Editing a minibinder against Motile sperm domain-containing protein 2-like from Psoroptidia

Target sequence: MATEATRNQLAVIENLDEKIKEVRQYIEEQYEKNKELYDESDMERIRNDDWTVERFIRRRKTLKESKEMLDNTLKFRHEMAMPRLKDDDFPEEFHKIGTIFCYCNDKQGNGMIYFRVRLHRKVKELEHDFKQFILYQVEKMDRITNGNGMAIVFDLKGTGLANLDMDMIWFLVSSLLNYYPIGINYILVYELPWLFQSAWNVIKGWLPTETRNKIKFCKEDEIFDYINRENLPMYLGGTCRINYHHVPKNSRTSMEIGQERGKTPKEINKYLKQFQPLLDEADEESKILLSEN

Starting binder: SDEEIEAIEELLEQLLSMLQDLIDFFFGHKHGHHPFFGNSSYSRRFREFFKRNHDDDDDDEAFIALQIIEALQLISQVIREYRRLRR

This is the structural model for those sequences.
């Protein structure tokens, strides 16, 4: 698949340098009006990295819309703590379960993100943390690829309606469209169950036409057309042994986080019991990944 | 299981809220703020998102009506699964 989103292959924009300067000036004006709505590290990126500004110019029809989009993005990033988050800021269970993770590249060099929908659980008490975690994975890959392309696999194998979370899907779709211009070359939907057709029809209605055209469907061994087996996670039939259940050093448990928020261990264990079967599965998969055969 | 039933109940609540947003959008953009429809941040964000991310040459009324129909079909499917799990 050609990577239309690679930086070196994008259409020429007339007066791009002037447009970048104008957008940069607008953002500085907004920052001066209300500095607490922004992160300083984001402001340094805006000042020093032309691509960070250019991608918003390319995403909207007018420069006014580009200014608004970038300003809204910087404020959203501040609200979600995106510039401040690190690997060990998330419950260790999120990493260990492995619902979403960054993993190697496809045949075209796109950085890959995998979302194992079957493993998703709707834990209200951790909903905000999980929204941050999803976007954190996107943020990591976006920084690694730096506009040269990434793709997302939604693995639906074994997924039922109990795993369907329309609020989370809305959050991801709206966030990608509003805040992450240029960089996602395609979205691969793996093993869409027939019972999800109505859900797909709803979600499809949220998407602009050009975004719909980036969505691809595959099943069984068709995924090998996109991703070499040596770069594909083993649960999808790959041979890569990189651990997608790795817990970062110094991660806190969900118990520790809940207690910091004033919850009793009993209250916390009530919602954490949903995780135990998933943690057990992660332990078994880790043994397979670490075995030499 | 009890966890599956809870997950399906949560999904149904999500879909009903989304349906309400679609209905508010369909009727509200013709009349401005309705006295009995709230100014929920969800409805407001949906309107702004829709305006920014859909083609200008779509008929907004027809398109939103189709979204309502698809949401109702999904809700019907979820209710059937709920009944199956309750048996």
């Amino acid at each position: 698949m050609a990577t239309e989103a690679t930086r070196n292959q994008l259409a020429v924009i007339e007066n791009l340098d002037e447009k970048i300067k104008e957008v940069r000036q607008y953002i500085e004006e907004q920052y001066e009006k209300n500095k607490e709505l922004y992160d300083e590290s984001d402001m340094e990126r805006i000042r020093n990295d032309d691509w960070t500004v250019e991608r918003f110019i390319r995403r909207r029809k007018t420069l006014k819309e580009s200014k608004e989009m970038l300003d809204n993005t910087l404020k959203f990033r501040h609200e979600m703590a995106m510039p401040r988050l690190k690997d060990d800021d998330f419950p260790e269970e999120f990493h260990k379960i492995g619902t979403i993770f960054c993993y190697c590249n496809d045949k075209q060099g796109n950085g890959m993100i995998y979302f194992r929908v079957r493993l998703h659980r709707k834990v209200k008490e951790l909903e905000h943390d999980f929204k941050q975690f999803i976007l954190y994975q996107v943020e990591k890959m976006d920084r690694i690829t730096n506009g040269n392309g990434m793709a997302i696999v939604f693995d639906l194998k074994g997924t039922g309606l109990a795993n369907l979370d329309m609020d989370m899907i809305w959050f991801l779709v709206s966030s990608l469209l509003n805040y992450y211009p240029i960089g996602i070359n395609y979205i691969l939907v793996y093993e869409l169950p027939w019972l999800f057709q109505s859900a797909w029809n709803v979600i499809k209605g949220w998407l602009p036409t050009e975004t719909r055209n980036k969505i691809k469907f595959c099943k069984e061994d068709e995924i090998f057309d996109y991703i070499n087996r040596e770069n594909l996670p083993m649960y999808l039939g790959g041979t890569c042994r990189i651990n997608y259940h790795h817990v970062p050093k110094n991660s806190r448990t969900s118990m520790e986080i809940g207690q910091e928020r004033g919850k009793t261990p009993k209250e916390i264990n009530k919602y954490l019991k949903q995780f135990q079967p998933l943690l057990d599965e992660a332990d078994e998969e880790s043994k397979i990944l670490l075995s030499e055969n | 299981s009890d966890e599956e039933i809870e997950a399906i109940e949560e999904l149904l609540e999500q879909l009903l809220s989304m349906l309400q947003d679609l209905i508010d959008f369909f009727f509200g953009h013709k009349h401005g703020h309705h006295p009995f429809f709230g100014n929920s941040s969800y409805s407001r964000r949906f309107r702004e998102f829709f305006k920014r991310n859909h083609d200008d040459d779509d008929d907004d009324e027809a398109f939103i009506a189709l979204q309502i129909i698809e949401a109702l079909q999904l809700i019907s499917q979820v209710i059937r699964e709920y009944r199956r799990l309750r048996r």

Every structure and binding outcome here comes from prediction, with nothing measured.

1. The binder's Leu11, in helix 1, rests against target Leu161 and Leu164. Is predicted binding preserved, improved or reduced following Leu11Ile? Greatly reduced, so the starting binder remains the parent sequence. Ile11 trades target Leu161 for Met166, which binder Leu74 no longer reaches. Branching near the backbone may fit poorly here, though the contacts hardly explain so large a drop.

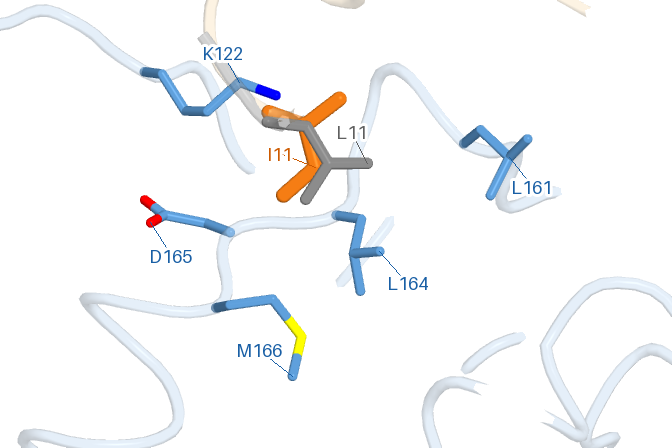
Leu11Ile, with the old side chain gray, the new one orange, and target residues including Leu161, Leu164 and Met166 blue. In every panel, a dashed line is a polar contact in that particular model; the discussion ignores those that don't recur across predictions.

2. Binder Glu10 pairs with target Lys124 and touches Lys122, Met18 meets target Val202, and Tyr42 hydrogen-bonds to target Asp167. Would the binder be expected to bind better or worse after Glu10Asp/Met18Arg/Tyr42Asn? Worse, and the edits are dropped. Asp10 pairs with Lys122, Asn42 loses contact, and Arg18 reaches target Asp167, Trp170 and Trp206. A charge among those rings may be costly, but no edit is tested alone.

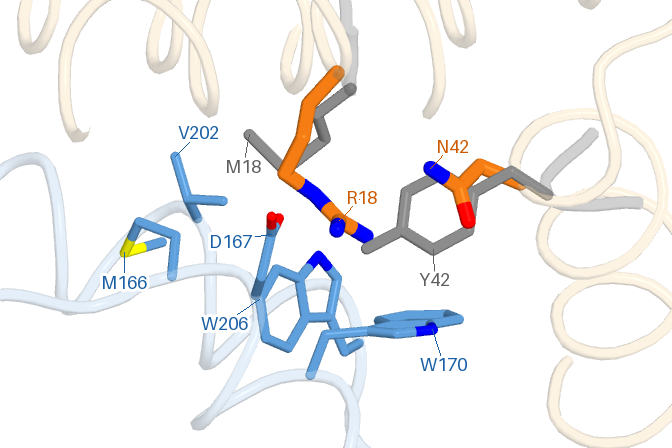
Met18Arg and Tyr42Asn near target Asp167, Trp170, Val202 and Trp206.

3. Binder Gln14 hydrogen-bonds to target Asp165 and the Met166 backbone, Phe49 lies against target Trp170, Ser174, Leu177 and Trp206, and Glu70 hydrogen-bonds to target Asn201. Does Gln14Asn/Phe49Asn/Glu70Asp make the modelled binder stick better? No, binding stays roughly level, and the parent sequence stands. Asn14 only grazes target Asp167, and Asp70 touches target Asn201 and Val202. Asn49 hydrogen-bonds to the target backbone at Gly205 and Leu207, perhaps offsetting the losses.

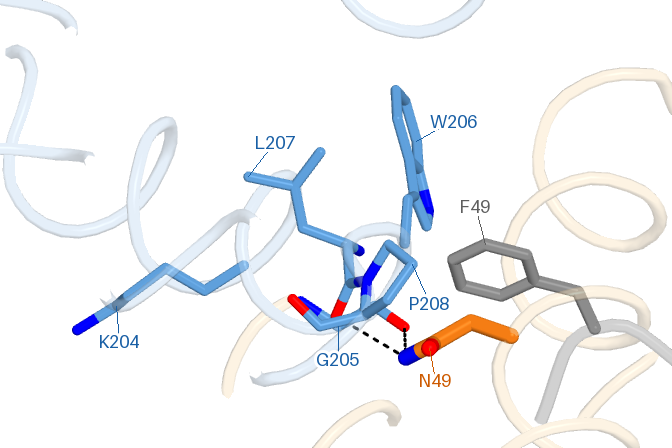
Phe49Asn near target Gly205, Trp206 and Leu207, with the old binder laid onto the new pose.

4. In helix 3, binder Gln67 hydrogen-bonds to the backbone of target Val202 and lies over Gly205. What does Gln67Glu do to predicted binding? It impairs it severely and is discarded. No reliable binding pose emerges. Glutamate cannot donate a hydrogen bond as glutamine does, and its charge probably sits badly near backbone carbonyls.

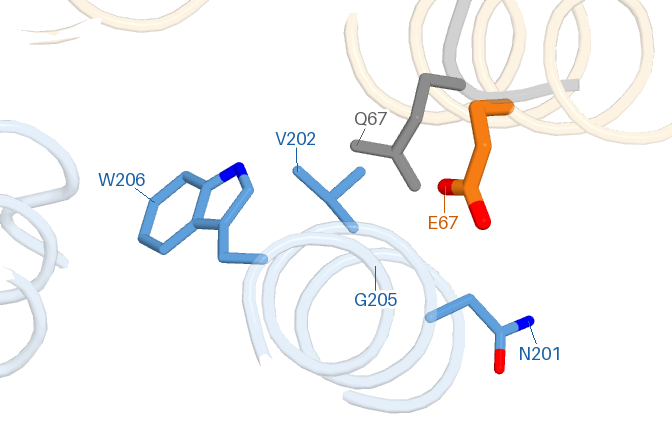
Gln67Glu laid onto the earlier pose, near target Val202 and Gly205.

5. Binder Leu11 still sits against target Leu161 and Leu164. What happens to computed affinity when Leu11Phe is introduced? It falls, so leucine stays. The ring adds target Leu195 and Ala199, but the binder shifts and its Gln14 loses the hydrogen bond to target Asp165. Together with isoleucine, this suggests that shape matters here as well as hydrophobicity.

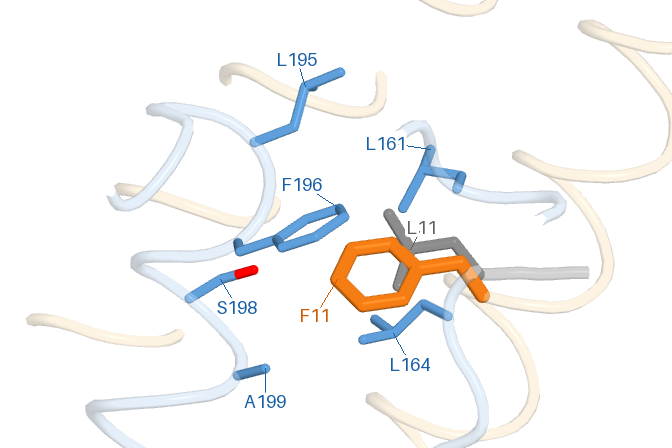
Leu11Phe among target Leu161, Leu164, Leu195 and Ala199, with the old binder laid onto the new pose.

6. In helix 3, binder Ile69 has no lasting target contact, while Glu70 hydrogen-bonds to target Asn201. Is predicted binding preserved, improved or reduced following Ile69Lys/Glu70Asn? Improved, and this becomes the parent sequence. Lys69 stays clear of the target, and Asn70 touches target Asn201 and Val202. Binder Leu74 gains Val202, and binder Gln77 hydrogen-bonds to target Ser198. The helix may seat more snugly, through either edit or both.

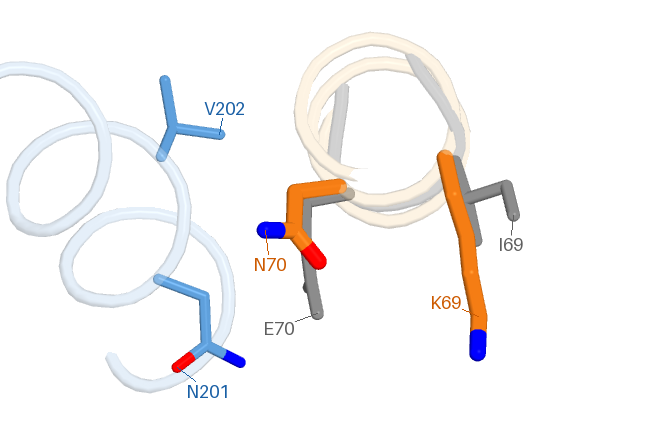
Ile69Lys and Glu70Asn, with target Asn201 and Val202.

7. Binder Glu10 pairs with target Lys124, Phe49 lies against target Trp170 and Trp206, and Asn53 meets target Leu177 and Asn178. Should binding be better or worse after Glu10Tyr/Phe49Met/Asn53Arg? Far worse in the prediction, and none is kept. The binder cannot be placed with confidence. Losing the salt bridge or bringing arginine toward a basic region could contribute, but the effects cannot be separated.

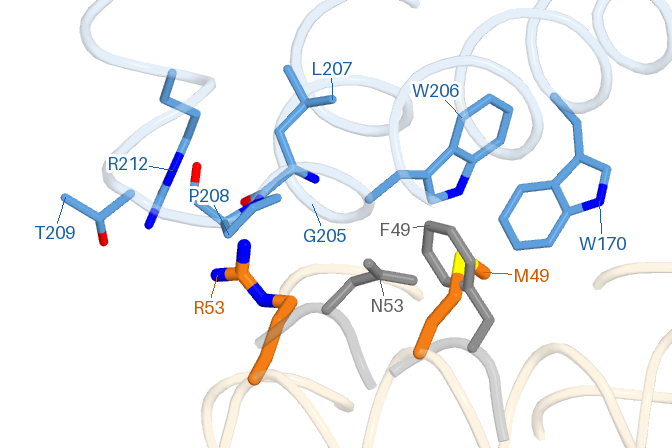
Phe49Met and Asn53Arg laid onto the earlier pose, near target Trp170, Trp206 and Arg212.

8. Binder Glu10 meets target Lys122 and Lys124, Ala71 just brushes target Val202, and Gln77 hydrogen-bonds to target Ser198 and the Leu195 backbone. Does Glu10Asp/Ala71Leu/Gln77Val make the modelled binder stick better? Yes, and all three enter the parent sequence. Asp10 forms a salt bridge with Lys122, Leu71 settles against Val202, and Val77 touches Leu195 without the hydrogen bonds. Matching nonpolar side chains to nonpolar surface plausibly helps, though the credit belongs to the set.

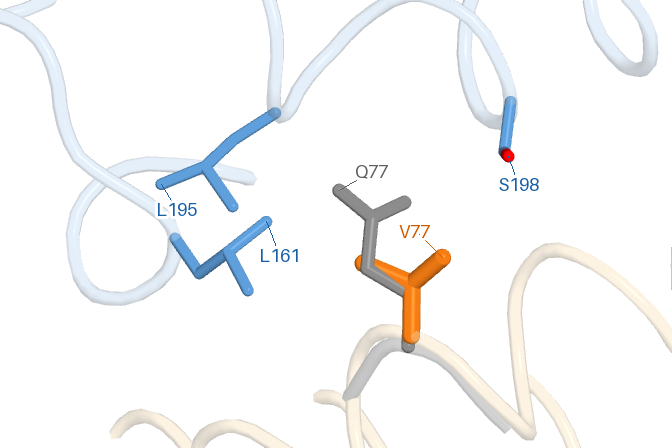
Gln77Val beside target Leu161, Leu195 and Ser198.

9. Binder Phe37 lies in a loop without steady target contact, and Arg52 sits close to the like-charged target Arg60. What does Phe37Glu/Arg52Gln do to predicted binding? It leaves it about unchanged, and the parent sequence stays. Glu37 remains out of contact, while Gln52 hydrogen-bonds to Arg60. The repulsion it removes was perhaps minor.

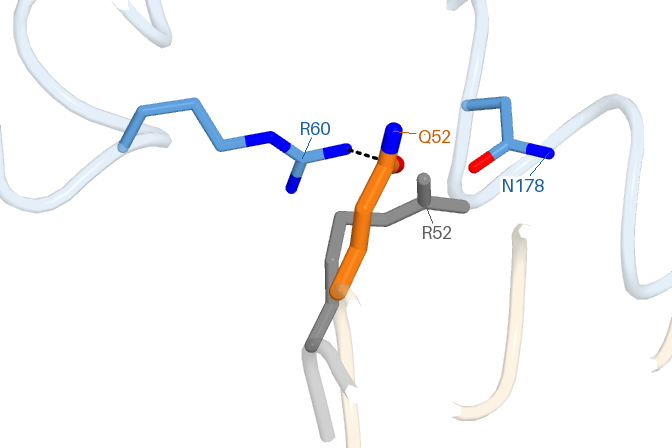
Arg52Gln near target Arg60 and Asn178.

10. Binder Gln14 hydrogen-bonds to target Asp165 and the backbone of Met166 and Asp167, Asn70 touches target Asn201, and Glu81 touches target Leu161. What happens to computed affinity with Gln14Arg/Asn70Ala/Glu81Asp? It falls sharply, and the edits are rejected. Ala70 and Asp81 keep their partners. Arg14 swaps its hydrogen bonds for a salt bridge to Asp167, and binder Met18 loses Met166 and Asp167. Arginine's bulk may disturb this loop, though it is not tested alone.

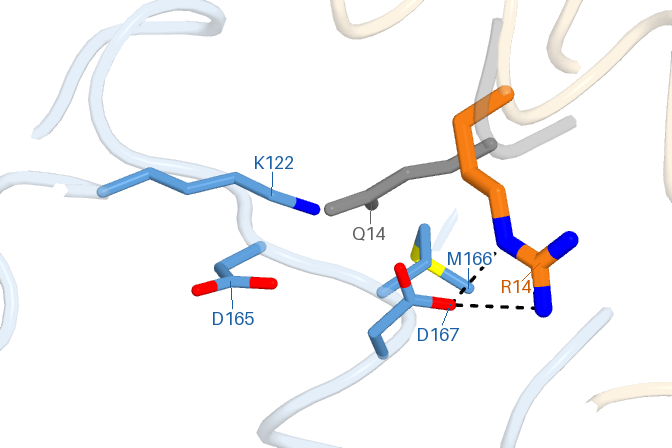
Gln14Arg beside target Asp165, Met166 and Asp167.

11. Binder Arg52 lies next to target Arg60, and Glu81 against target Leu161. Is predicted binding preserved, improved or reduced following Arg52Glu/Glu81Arg? Preserved, with no change of parent sequence. Glu52 only skims target Arg60 and Asn178, forming no salt bridge, and Arg81 still touches Leu161. Charge seems to matter little at these positions, unless the two effects cancel.

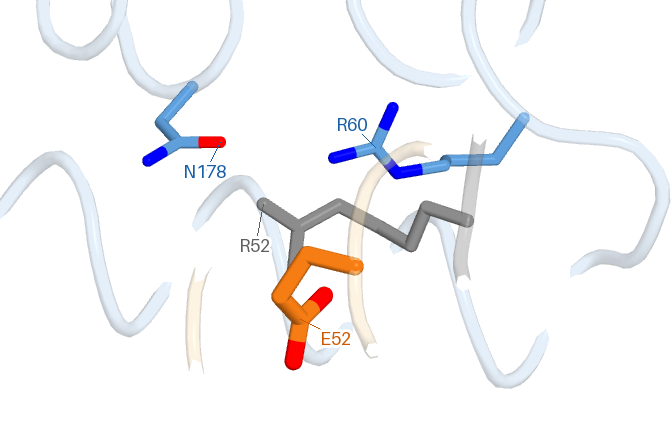
Arg52Glu near target Arg60 and Asn178.

12. Binder His54, in the loop after helix 2, makes no steady target contact. Would the binder be expected to bind better or worse after His54Gly? Better, giving a new parent sequence. Gly54 is also out of contact, but binder Phe50 gains target Trp206, Glu4 gains target Ala162, and Arg52 forms a backbone hydrogen bond with target Arg60. Some other contacts fade. Glycine's flexibility may let the end of the helix settle.

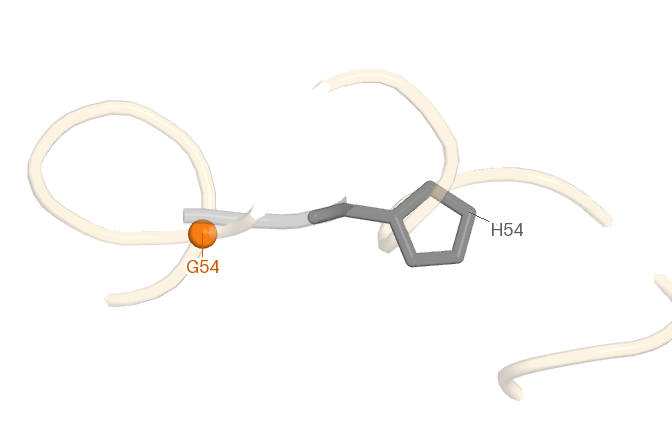
His54Gly, with no target residue close enough to draw.

13. Binder Phe27, in helix 1, has no regular partner on the target. Does Phe27Glu make the modelled binder stick better? No, binding stays about where it was, and the edit is left out. Glu27 finds no partner either, which likely explains why so different a side chain is tolerated.

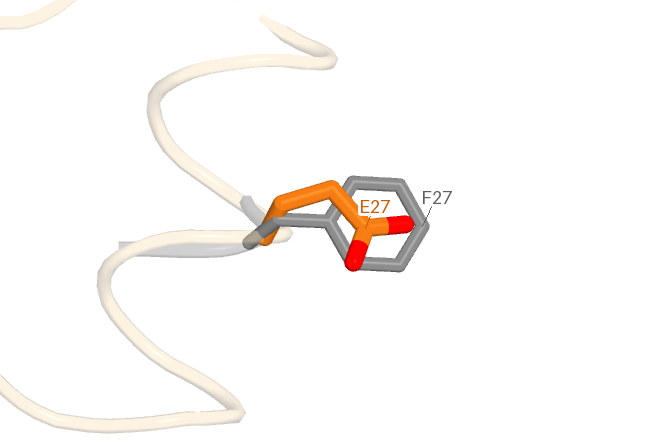
Phe27Glu, with no target residue nearby to show.

14. Binder Ile8 touches target Leu161 and Ala162, Gly28 is a loop residue without lasting contact, and Arg45 pairs with target Asp167 while lying against Trp170. What does Ile8Leu/Gly28Leu/Arg45Phe do to predicted binding? It impairs it, so the parent sequence holds. Leu8 loses Ala162, and Leu28 stays out of contact. Phe45 meets target Trp170 and Trp206, but the salt bridge goes and binder Phe46 and Phe49 lose Trp170. The added ring may displace its neighbours, although the other edits could share the blame.

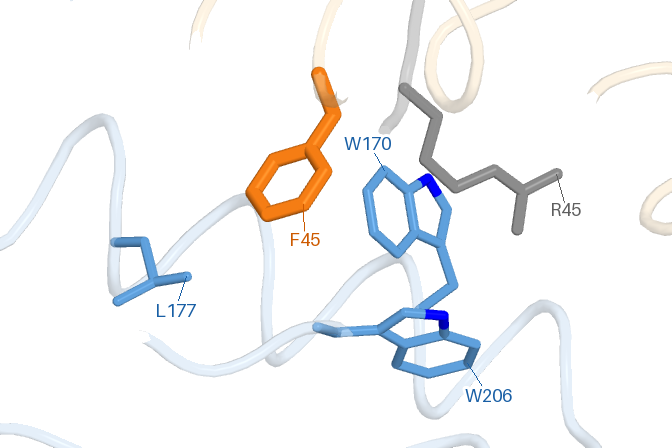
Arg45Phe near target Trp170, Leu177 and Trp206, with the old binder laid onto the new pose.

15. Binder Leu11 now touches target Leu164 and Met166, Gln14 hydrogen-bonds along target Asp165 to Asp167, and Leu15 meets Met166. What happens to computed affinity with Leu11Phe/Gln14Val/Leu15Val? It drops steeply, and the edits are set aside. Phe11 keeps both partners, but neither valine holds a contact, and binder Glu4, Ala7 and Ile8 lose contacts too. Leu11Phe is already unfavorable alone, and the short valines probably loosen helix 1 further.

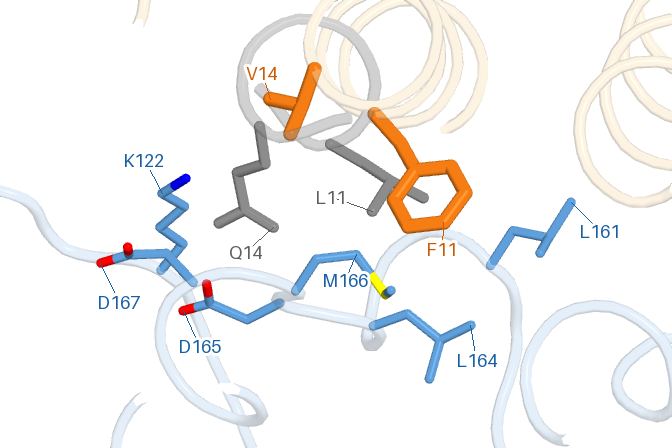
Leu11Phe and Gln14Val beside target Leu164, Asp165, Met166 and Asp167.

16. Binder Ser41, in helix 2, has no steady target contact. Is predicted binding preserved, improved or reduced following Ser41Pro? Preserved, and the parent sequence is retained. Pro41 is out of contact too, and binder Glu4 loses target Ala162. Proline often breaks helices but may be tolerated this near the start of one.

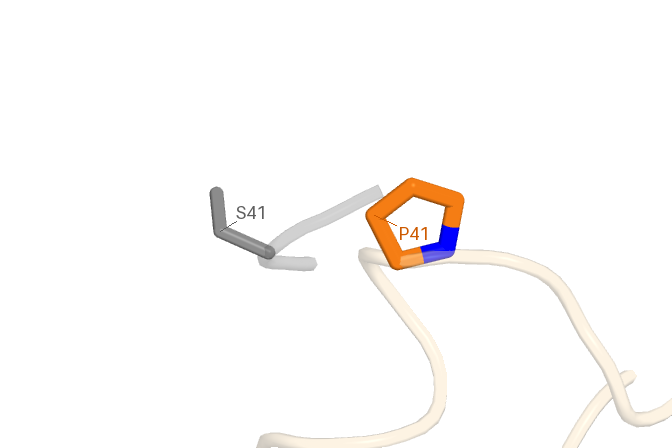
Ser41Pro, with no target residue within drawing range.

17. Binder Tyr42 now has no lasting target contact, while Phe46 lies against target Trp170 and Trp206. Should binding be better or worse after Tyr42Phe/Phe46Leu? Worse, the prediction suggests, and neither is kept. Phe42 reaches both tryptophans, but Leu46 only grazes Trp170, and binder Phe49 and Asn53 lose target Ser174 and Leu177 respectively. A ring at 42 may be a poor substitute for one at 46.

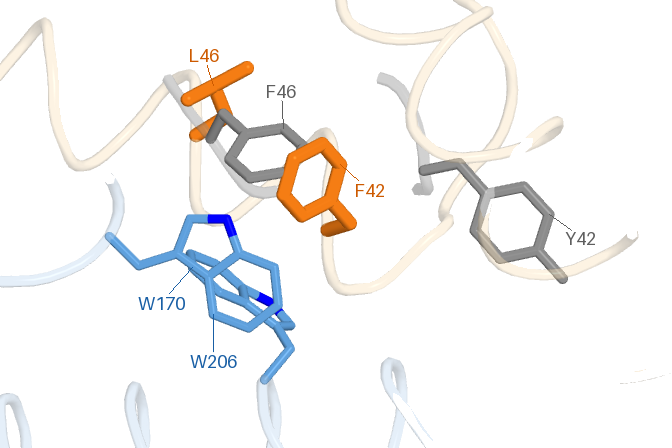
Tyr42Phe and Phe46Leu beside target Trp170 and Trp206.

The best design is candidate 12, which carries Glu10Asp/His54Gly/Ile69Lys/Glu70Asn/Ala71Leu/Gln77Val. Its interface is modelled with confidence, and it is predicted to bind far better than the starting binder.

Final binder: SDEEIEAIEDLLEQLLSMLQDLIDFFFGHKHGHHPFFGNSSYSRRFREFFKRNGDDDDDDEAFIALQIKNLLQLISVVIREYRRLRR

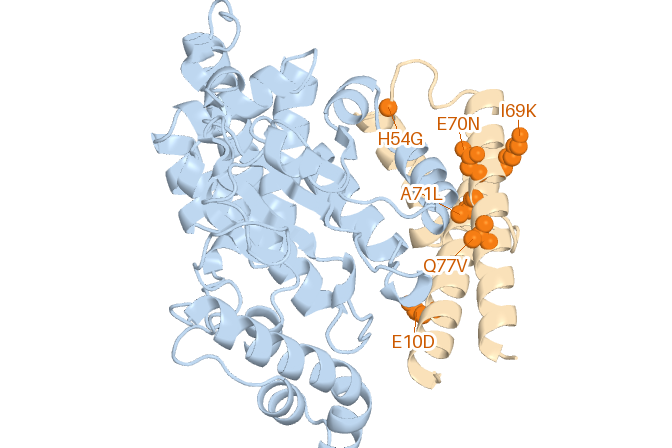
The final complex, with the target pale blue, the binder pale orange, and side chains that differ from the start as orange spheres.

The predictions favor a well-fitted nonpolar face. In helix 1, binder Ile8, Leu11, Leu15 and Met18 cover target Leu161, Ala162, Leu164 and Met166, with leucine preferred at 11. In helix 3, binder Leu71, Leu74 and Val77 cover target Leu195, Ala199 and Val202. In helix 2, binder Phe46, Phe49 and Phe50 meet the surface formed by target Trp170 and Trp206, although asparagine at 49 is tolerated in one combination.

Around that face, the favored binder has an acid at 10 for target Lys122 and Lys124, glutamine at 14 for target Asp165 to Asp167, and arginine at 45 for Asp167. It has neutral amides at 53, 67 and 70, beside target Asn178, Gly205 and Asn201 respectively. Glycine is favored at 54, next to binder Asp55 and Asp56, which pair with target Arg212 and Lys61. Binder positions 27, 37, 41, 52 and 81 appear tolerant of the changes tried.

The predictions argue most directly against isoleucine or phenylalanine at binder position 11 and glutamate at 67. With less certainty, since these edits come in groups, they also discourage arginine at 14, 18 or 53, valine at 14 and 15, an extra ring at 45, and loss of the ring at 46.